The target was the carboxypeptidase regulatory-like domain-containing protein from Gemmata.

Target sequence: MRIWLTMAAVCAALAAAGCGSKRPGEVPVYPVKGRVTFRGEPMPHAVVTFYPLGQPFAQALKCRANADPDGNYRLTTYELNDGAPEGEYGVILYVPPAPPEPHALEVPNPPDRLKGAYLDPAKSKLRYTVRPEPNTINIDLP

Starting minibinder sequence: DEELIEELEKKAERILRRHLKKRGKKVKEIYLLNYWRLGENKFLFLFVVKFKNGKLEPYLVPAEKN

Predicted starting complex, target first:
Amino acid sequence: MRIWLTMAAVCAALAAAGCGSKRPGEVPVYPVKGRVTFRGEPMPHAVVTFYPLGQPFAQALKCRANADPDGNYRLTTYELNDGAPEGEYGVILYVPPAPPEPHALEVPNPPDRLKGAYLDPAKSKLRYTVRPEPNTINIDLP
Amino acid sequence: DEELIEELEKKAERILRRHLKKRGKKVKEIYLLNYWRLGENKFLFLFVVKFKNGKLEPYLVPAEKN
């Protein structure tokens, strides 16, 4: 009787201790999807970077996406399309003429179709909230 | 892979700064916006350079570990 109760308690403790674990330093993320448009036109291949407000840009945890040919995007933070932590974000946008691709020997600087309007984190006026739920965040540029 | 990415980002930024210095460009700041894996030890980095005159330009810089 006592041996069985002890074994049952040990098994219960081991089962509780066997819970999955997060990677150190990772926080919960929530899905974020949307579409990038400029004056109603989809922005294919837009490079989308969400950065948390209230932190220096260089040290902030960035959440990133590459828009598809229709301008649709899904954010990645830790794992593909996992989303972003809840909070307030600024956004940097770069829209190259073609998908970013390696070139053999040069340091290319393909022009931004938005002419740098959204390249400076100090000047970007794009502001969005990620909620602790699935998010649809459309980026409609005037 | 975080240590490798961080090492290659620093290498890519050095390549970019050298490239700009050779062209007489005065750099104020460089921001990493995104990166893509090209191979086991090879990445493509997207930087935005803010020049001292206030202009911003995007640059793509490949880097790999030999």

All structures and binding effects here were computed, not measured, and may be mistaken.

The first candidate carried the binder mutations H19Y and N34D, and came out behind the starting design in the prediction. On the helix, Y19 lay against target V107 as histidine had. On the first strand, D34 added a salt bridge to target R64 and a hydrogen bond to target N66, so the contacts did not explain the setback.

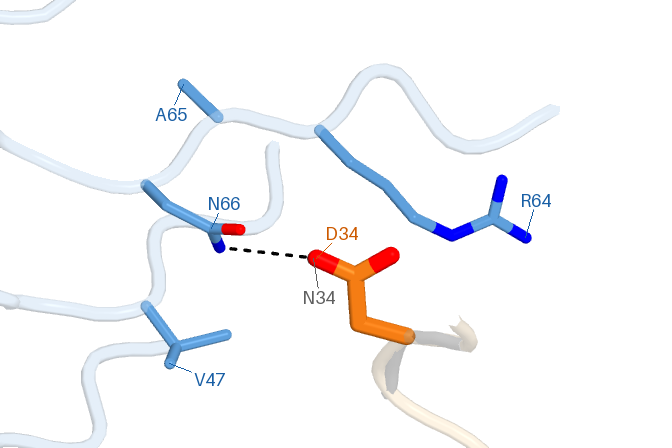
N34D near target V47, R64 and N66, with the old side chain gray, the new one orange and target residues blue. Only one of the repeated predictions is pictured each time, with dashes for its possible hydrogen bonds; only those that persist from model to model count as bonds in the text.

With L16F and W36N, predicted binding was weaker than for the starting design. F16 made fuller contact with target V107. On the first strand, N36 still hydrogen-bonded to target N66 but no longer covered V47, N66 and P100. Losing that ring may have outweighed the gain on the helix.

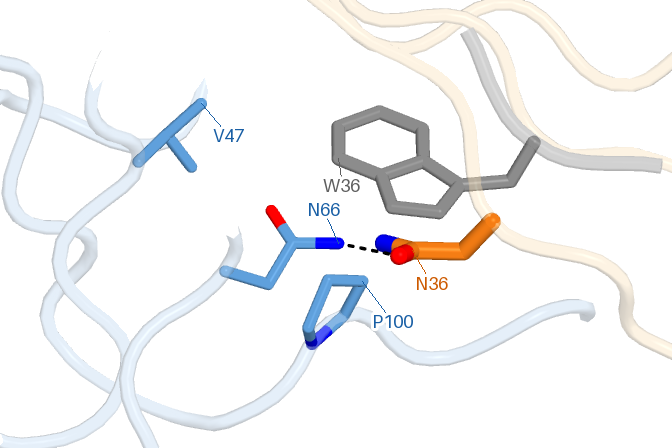
W36N beside target V47, N66 and P100.

The pair N34F and P58G was computed to be unfavorable. F34 spread onto target A65 and N66, while G58 on the third strand only grazed target Y94, where proline had rested. Glycine could also have loosened the strand, though neither mutation was tested alone.

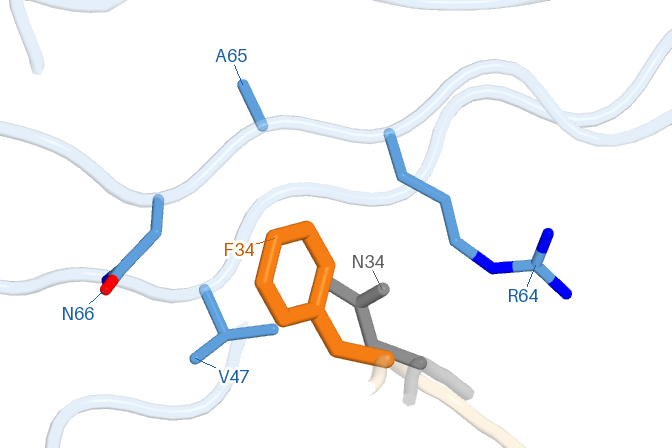
N34F with target V47, R64, A65 and N66.

L46V with Y59I came out ahead in the prediction and became the best design so far. On the second strand, V46 kept target Y94 but lost V47; on the third, I59 kept target N109 but lost V107. The binder shifted, and its L32 and Y35 gained backbone hydrogen bonds to target R64 and N66. Smaller side chains perhaps let the first strand settle more snugly.

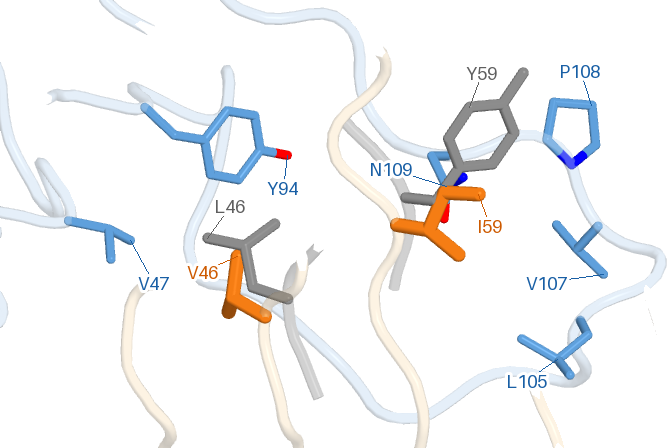
Y59I and L46V among target V47, Y94, V107 and N109.

A candidate combining L38I, V46L, L56A and I59Y was expected to be a much weaker binder than the best design so far. The two reversions recovered target V47 and V107, but the binder moved and its Y35 lost the backbone bond to target N66. I38 stayed on target P102, whereas A56 surrendered most of leucine's contact with target L119 and D120. Either loss could have contributed.

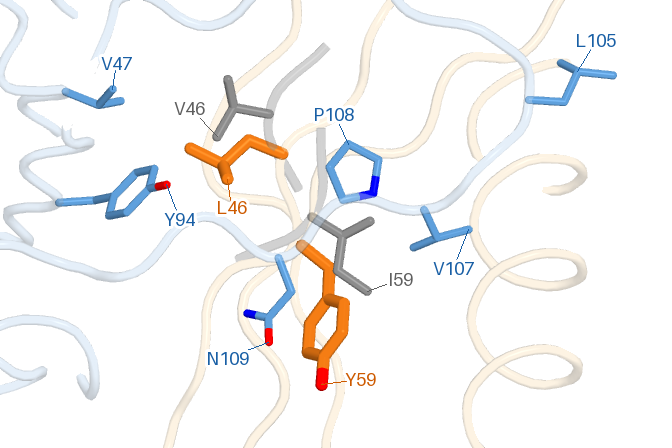
I59Y and V46L among target V47, Y94, V107 and N109.

E2H, Y35F, L38K and L44F left predicted binding about the same and were not kept. H2 leaned on target R23, and F44 added target P102 to its neighbors P100 and E101. K38 still met target P102, and F35 preserved the backbone bond to target N66, which needs no tyrosine hydroxyl.

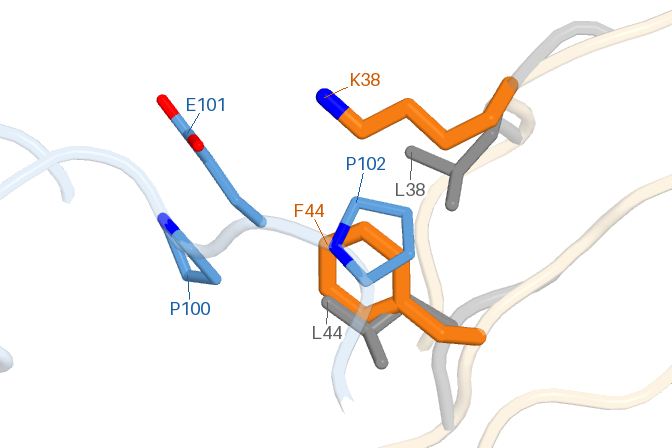
L44F and L38K along target P100, E101 and P102.

L33A, N34Q, L44R and I59Y together came out level in the prediction and were set aside. A33 lost the hydrophobic contacts with target V47 and I92, and R44 lost target E101. In a shifted pose, Q34 reached target V47 and hydrogen-bonded to the target backbone at V48 and A65, while Y59 regained target V107. Gains and losses may have canceled.

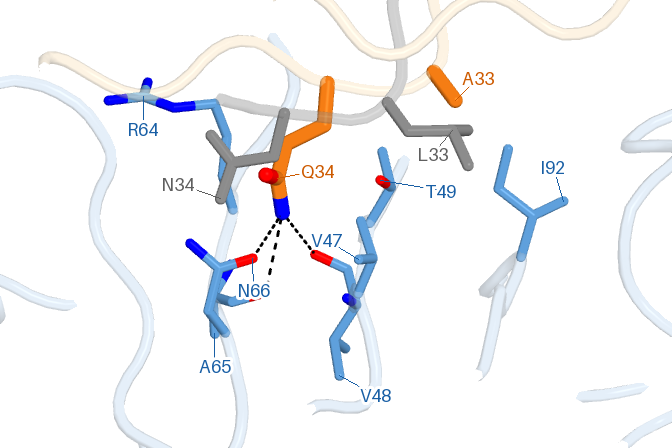
N34Q and L33A near target V47, V48, A65 and I92.

For E6D, N34E, Y35Q and E57Y, predicted binding was far weaker. Neither E34 nor Q35 kept its predecessor's hydrogen bond to target N66, and binder L32 lost its backbone bond to target R64. D6 and Y57 had no lasting contact with the target. The first strand's disrupted hydrogen bonding seemed the likeliest cause.

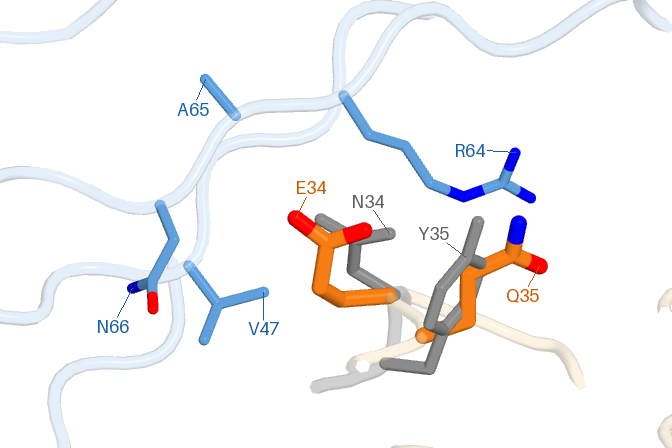
N34E and Y35Q facing target V47, R64 and N66.

The combination of E2R, L33W, L38Y and L60M was computed to be strongly unfavorable. R2 formed salt bridges with target E26 and E79 but sat near the target's positive R23. Y38 stayed on target P102, and M60 added target P100, H103 and P110. W33 extended to target L93, Y94 and L119, while binder Y31 and P58 lost their hold on L119. The bulky indole may have crowded its neighbors there.

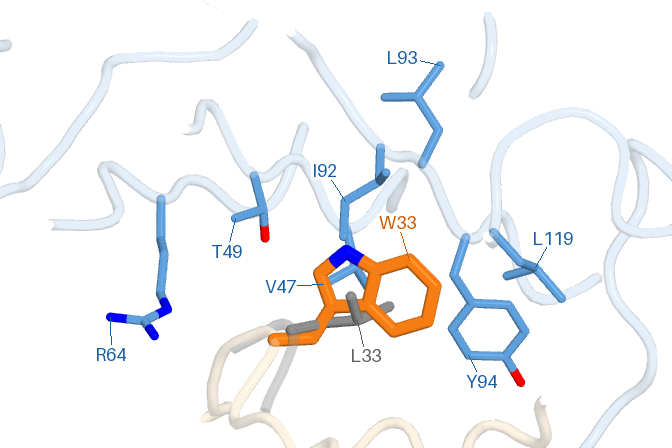
L33W among target V47, I92, Y94 and L119.

R18K, L33M, W36Y and I59Y made predicted binding stronger, and all four were carried into the new best design so far. M33 retained target V47 and I92 and added L93 and Y94, suggesting that a flexible, unbranched chain suited this hydrophobic patch. Y59 regained target V107, and binder L60 formed a backbone hydrogen bond with target P108. Y36 kept target N66 and P100 but lost V47, and K18 made no stable contact. No single mutation could be credited.

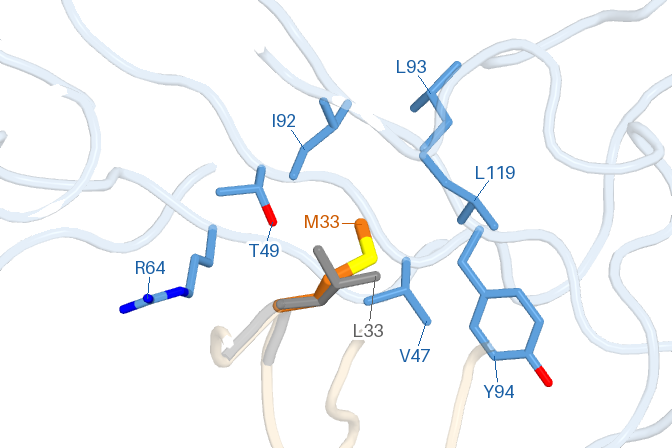
L33M among target V47, I92, L93 and Y94.

The candidate with K18R, M33L, N34Q and L56V fell far behind in the prediction. L33 lost target V47, L93 and Y94, Q34 lost the hydrogen bond to target N66, and binder L32 let go of target R64. V56 kept leucine's partners and R18 stayed off the interface, which pointed to the first strand as the probable source of the drop.

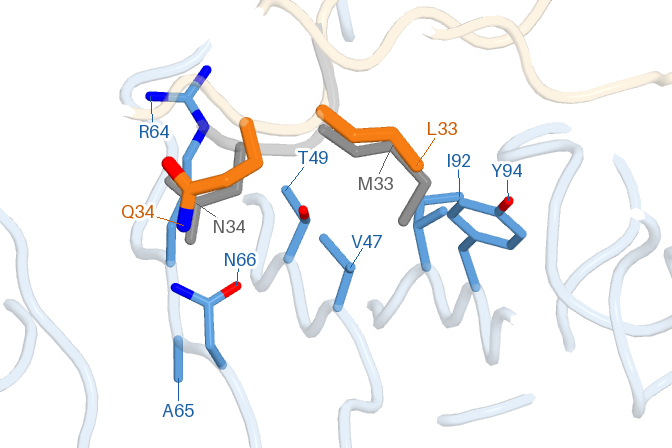
M33L and N34Q near target V47, R64, N66 and Y94.

E2Q and R23N, both on the binder's helix, were computed to be roughly neutral and were not adopted. Q2 exchanged a salt bridge with target R23 for a hydrogen bond to the backbone of target Y78. Binder position 23 had no persistent contact before or after.

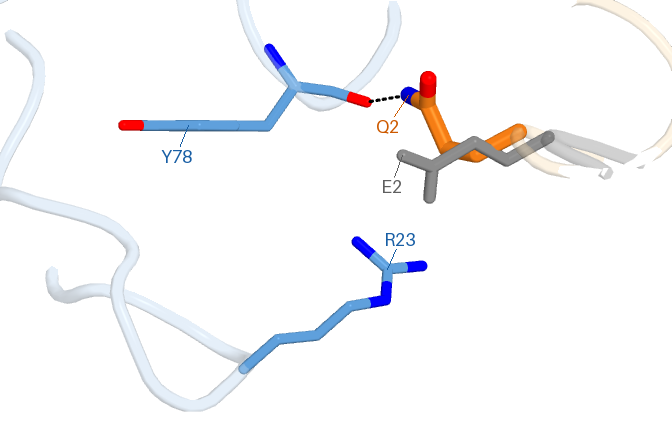
E2Q beside target R23 and Y78.

Predicted binding hardly moved with E2R, Y31L, Y36W and L56V, so the best design so far stood. R2 formed a salt bridge with target E26, though close to target R23's like charge. L31 held target F57 and P121 but lost I92 and the hydrogen bond to the L119 backbone. W36 regained target V47, possibly compensating, and V56 still touched target L119 and D120.

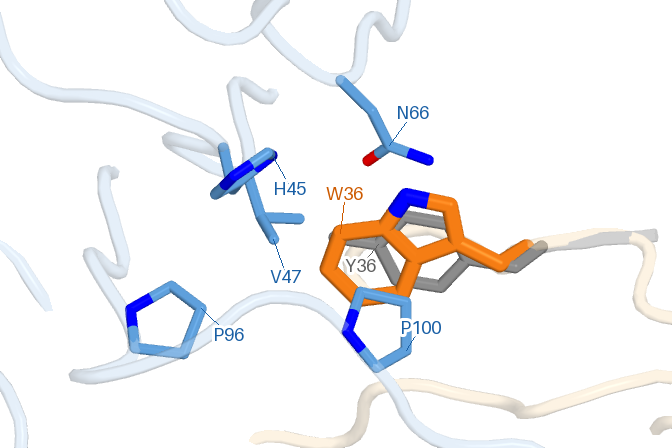
Y36W with target V47, N66 and P100.

L32D with Y59L was expected to give a weaker binder. D32 made salt bridges to target K62 and R64 in place of leucine's packing and backbone bond with R64. L59 lost target V107 and scarcely reached N109, and binder Y31 lost its bond to target L119. The new charge pairs apparently did not repay these losses.

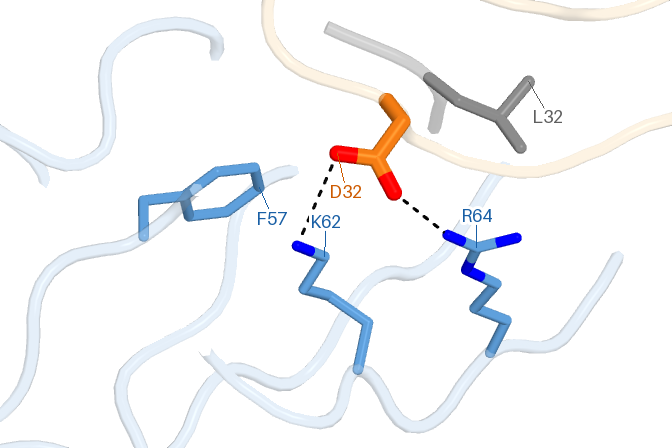
L32D near target F57, K62 and R64.

E2G and K50H made no appreciable difference to predicted binding and were not retained. They removed the salt bridges to target R23 and D120 respectively, suggesting that those pairs contributed little, as is common where water competes for charged groups.

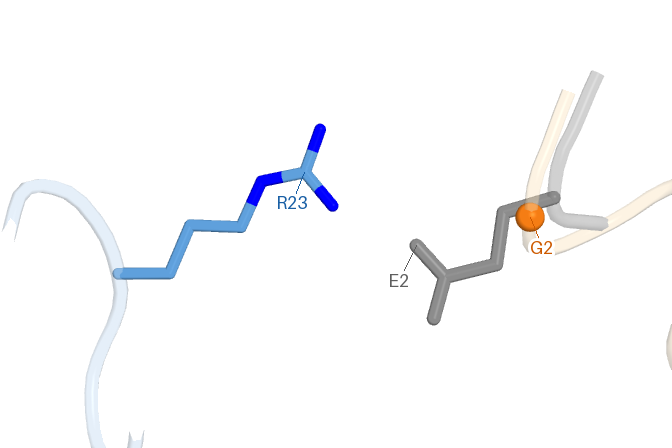
E2G next to target R23.

H19M, M33V, K50Y and L56A came out far behind in the prediction. M19 stayed on target V107, and Y50 replaced the salt bridge to target D120 with a hydrogen bond and packing. V33 kept its backbone bonds but lost target V47, I92, L93 and Y94, while A56 only brushed target L119. Thinning two hydrophobic contacts at once was a plausible cause.

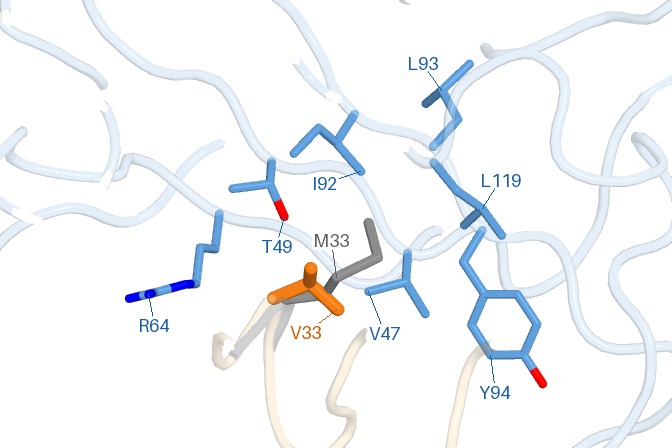
M33V among target V47, I92, L93 and Y94.

The best design overall was the candidate that added R18K, L33M, W36Y and I59Y to L46V and Y59I. With position 59 restored, it differed from the start by R18K, L33M, W36Y and L46V, and its predicted binding was far stronger, with a confidently modelled interface.

Final sequence: DEELIEELEKKAERILRKHLKKRGKKVKEIYLMNYYRLGENKFLFVFVVKFKNGKLEPYLVPAEKN

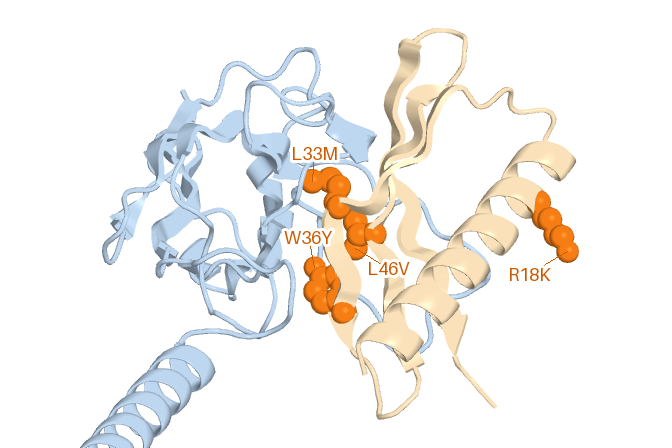
The final complex, with the target pale blue, the binder pale orange and side chains that differ from the start as orange spheres.

The predictions favored a binder whose first strand, from position 32 to 35, hydrogen-bonded to target T49, R64 and N66. Methionine at 33 fitted the target patch of V47, I92, L93 and Y94; tryptophan and valine appeared only in much weaker candidates, although alanine was tolerated in one combination. Asparagine was the safest choice at 34, as was an aromatic ring at 36 against target P100. Elsewhere on the binder, the favored pattern was valine at 46 against target Y94, leucine or valine at 56 against target L119, proline at 58, and tyrosine or isoleucine at 59 against target N109. Binder position 2 accepted varied side chains.

The predictions disfavored candidates with acidic residues at binder positions 32 or 34, despite the nearby target R64, and those with alanine at 56. Since every candidate combined mutations, these preferences were inferences, but preserving the strand's hydrogen bonds and well-fitted hydrophobic contacts appeared to matter more than adding salt bridges.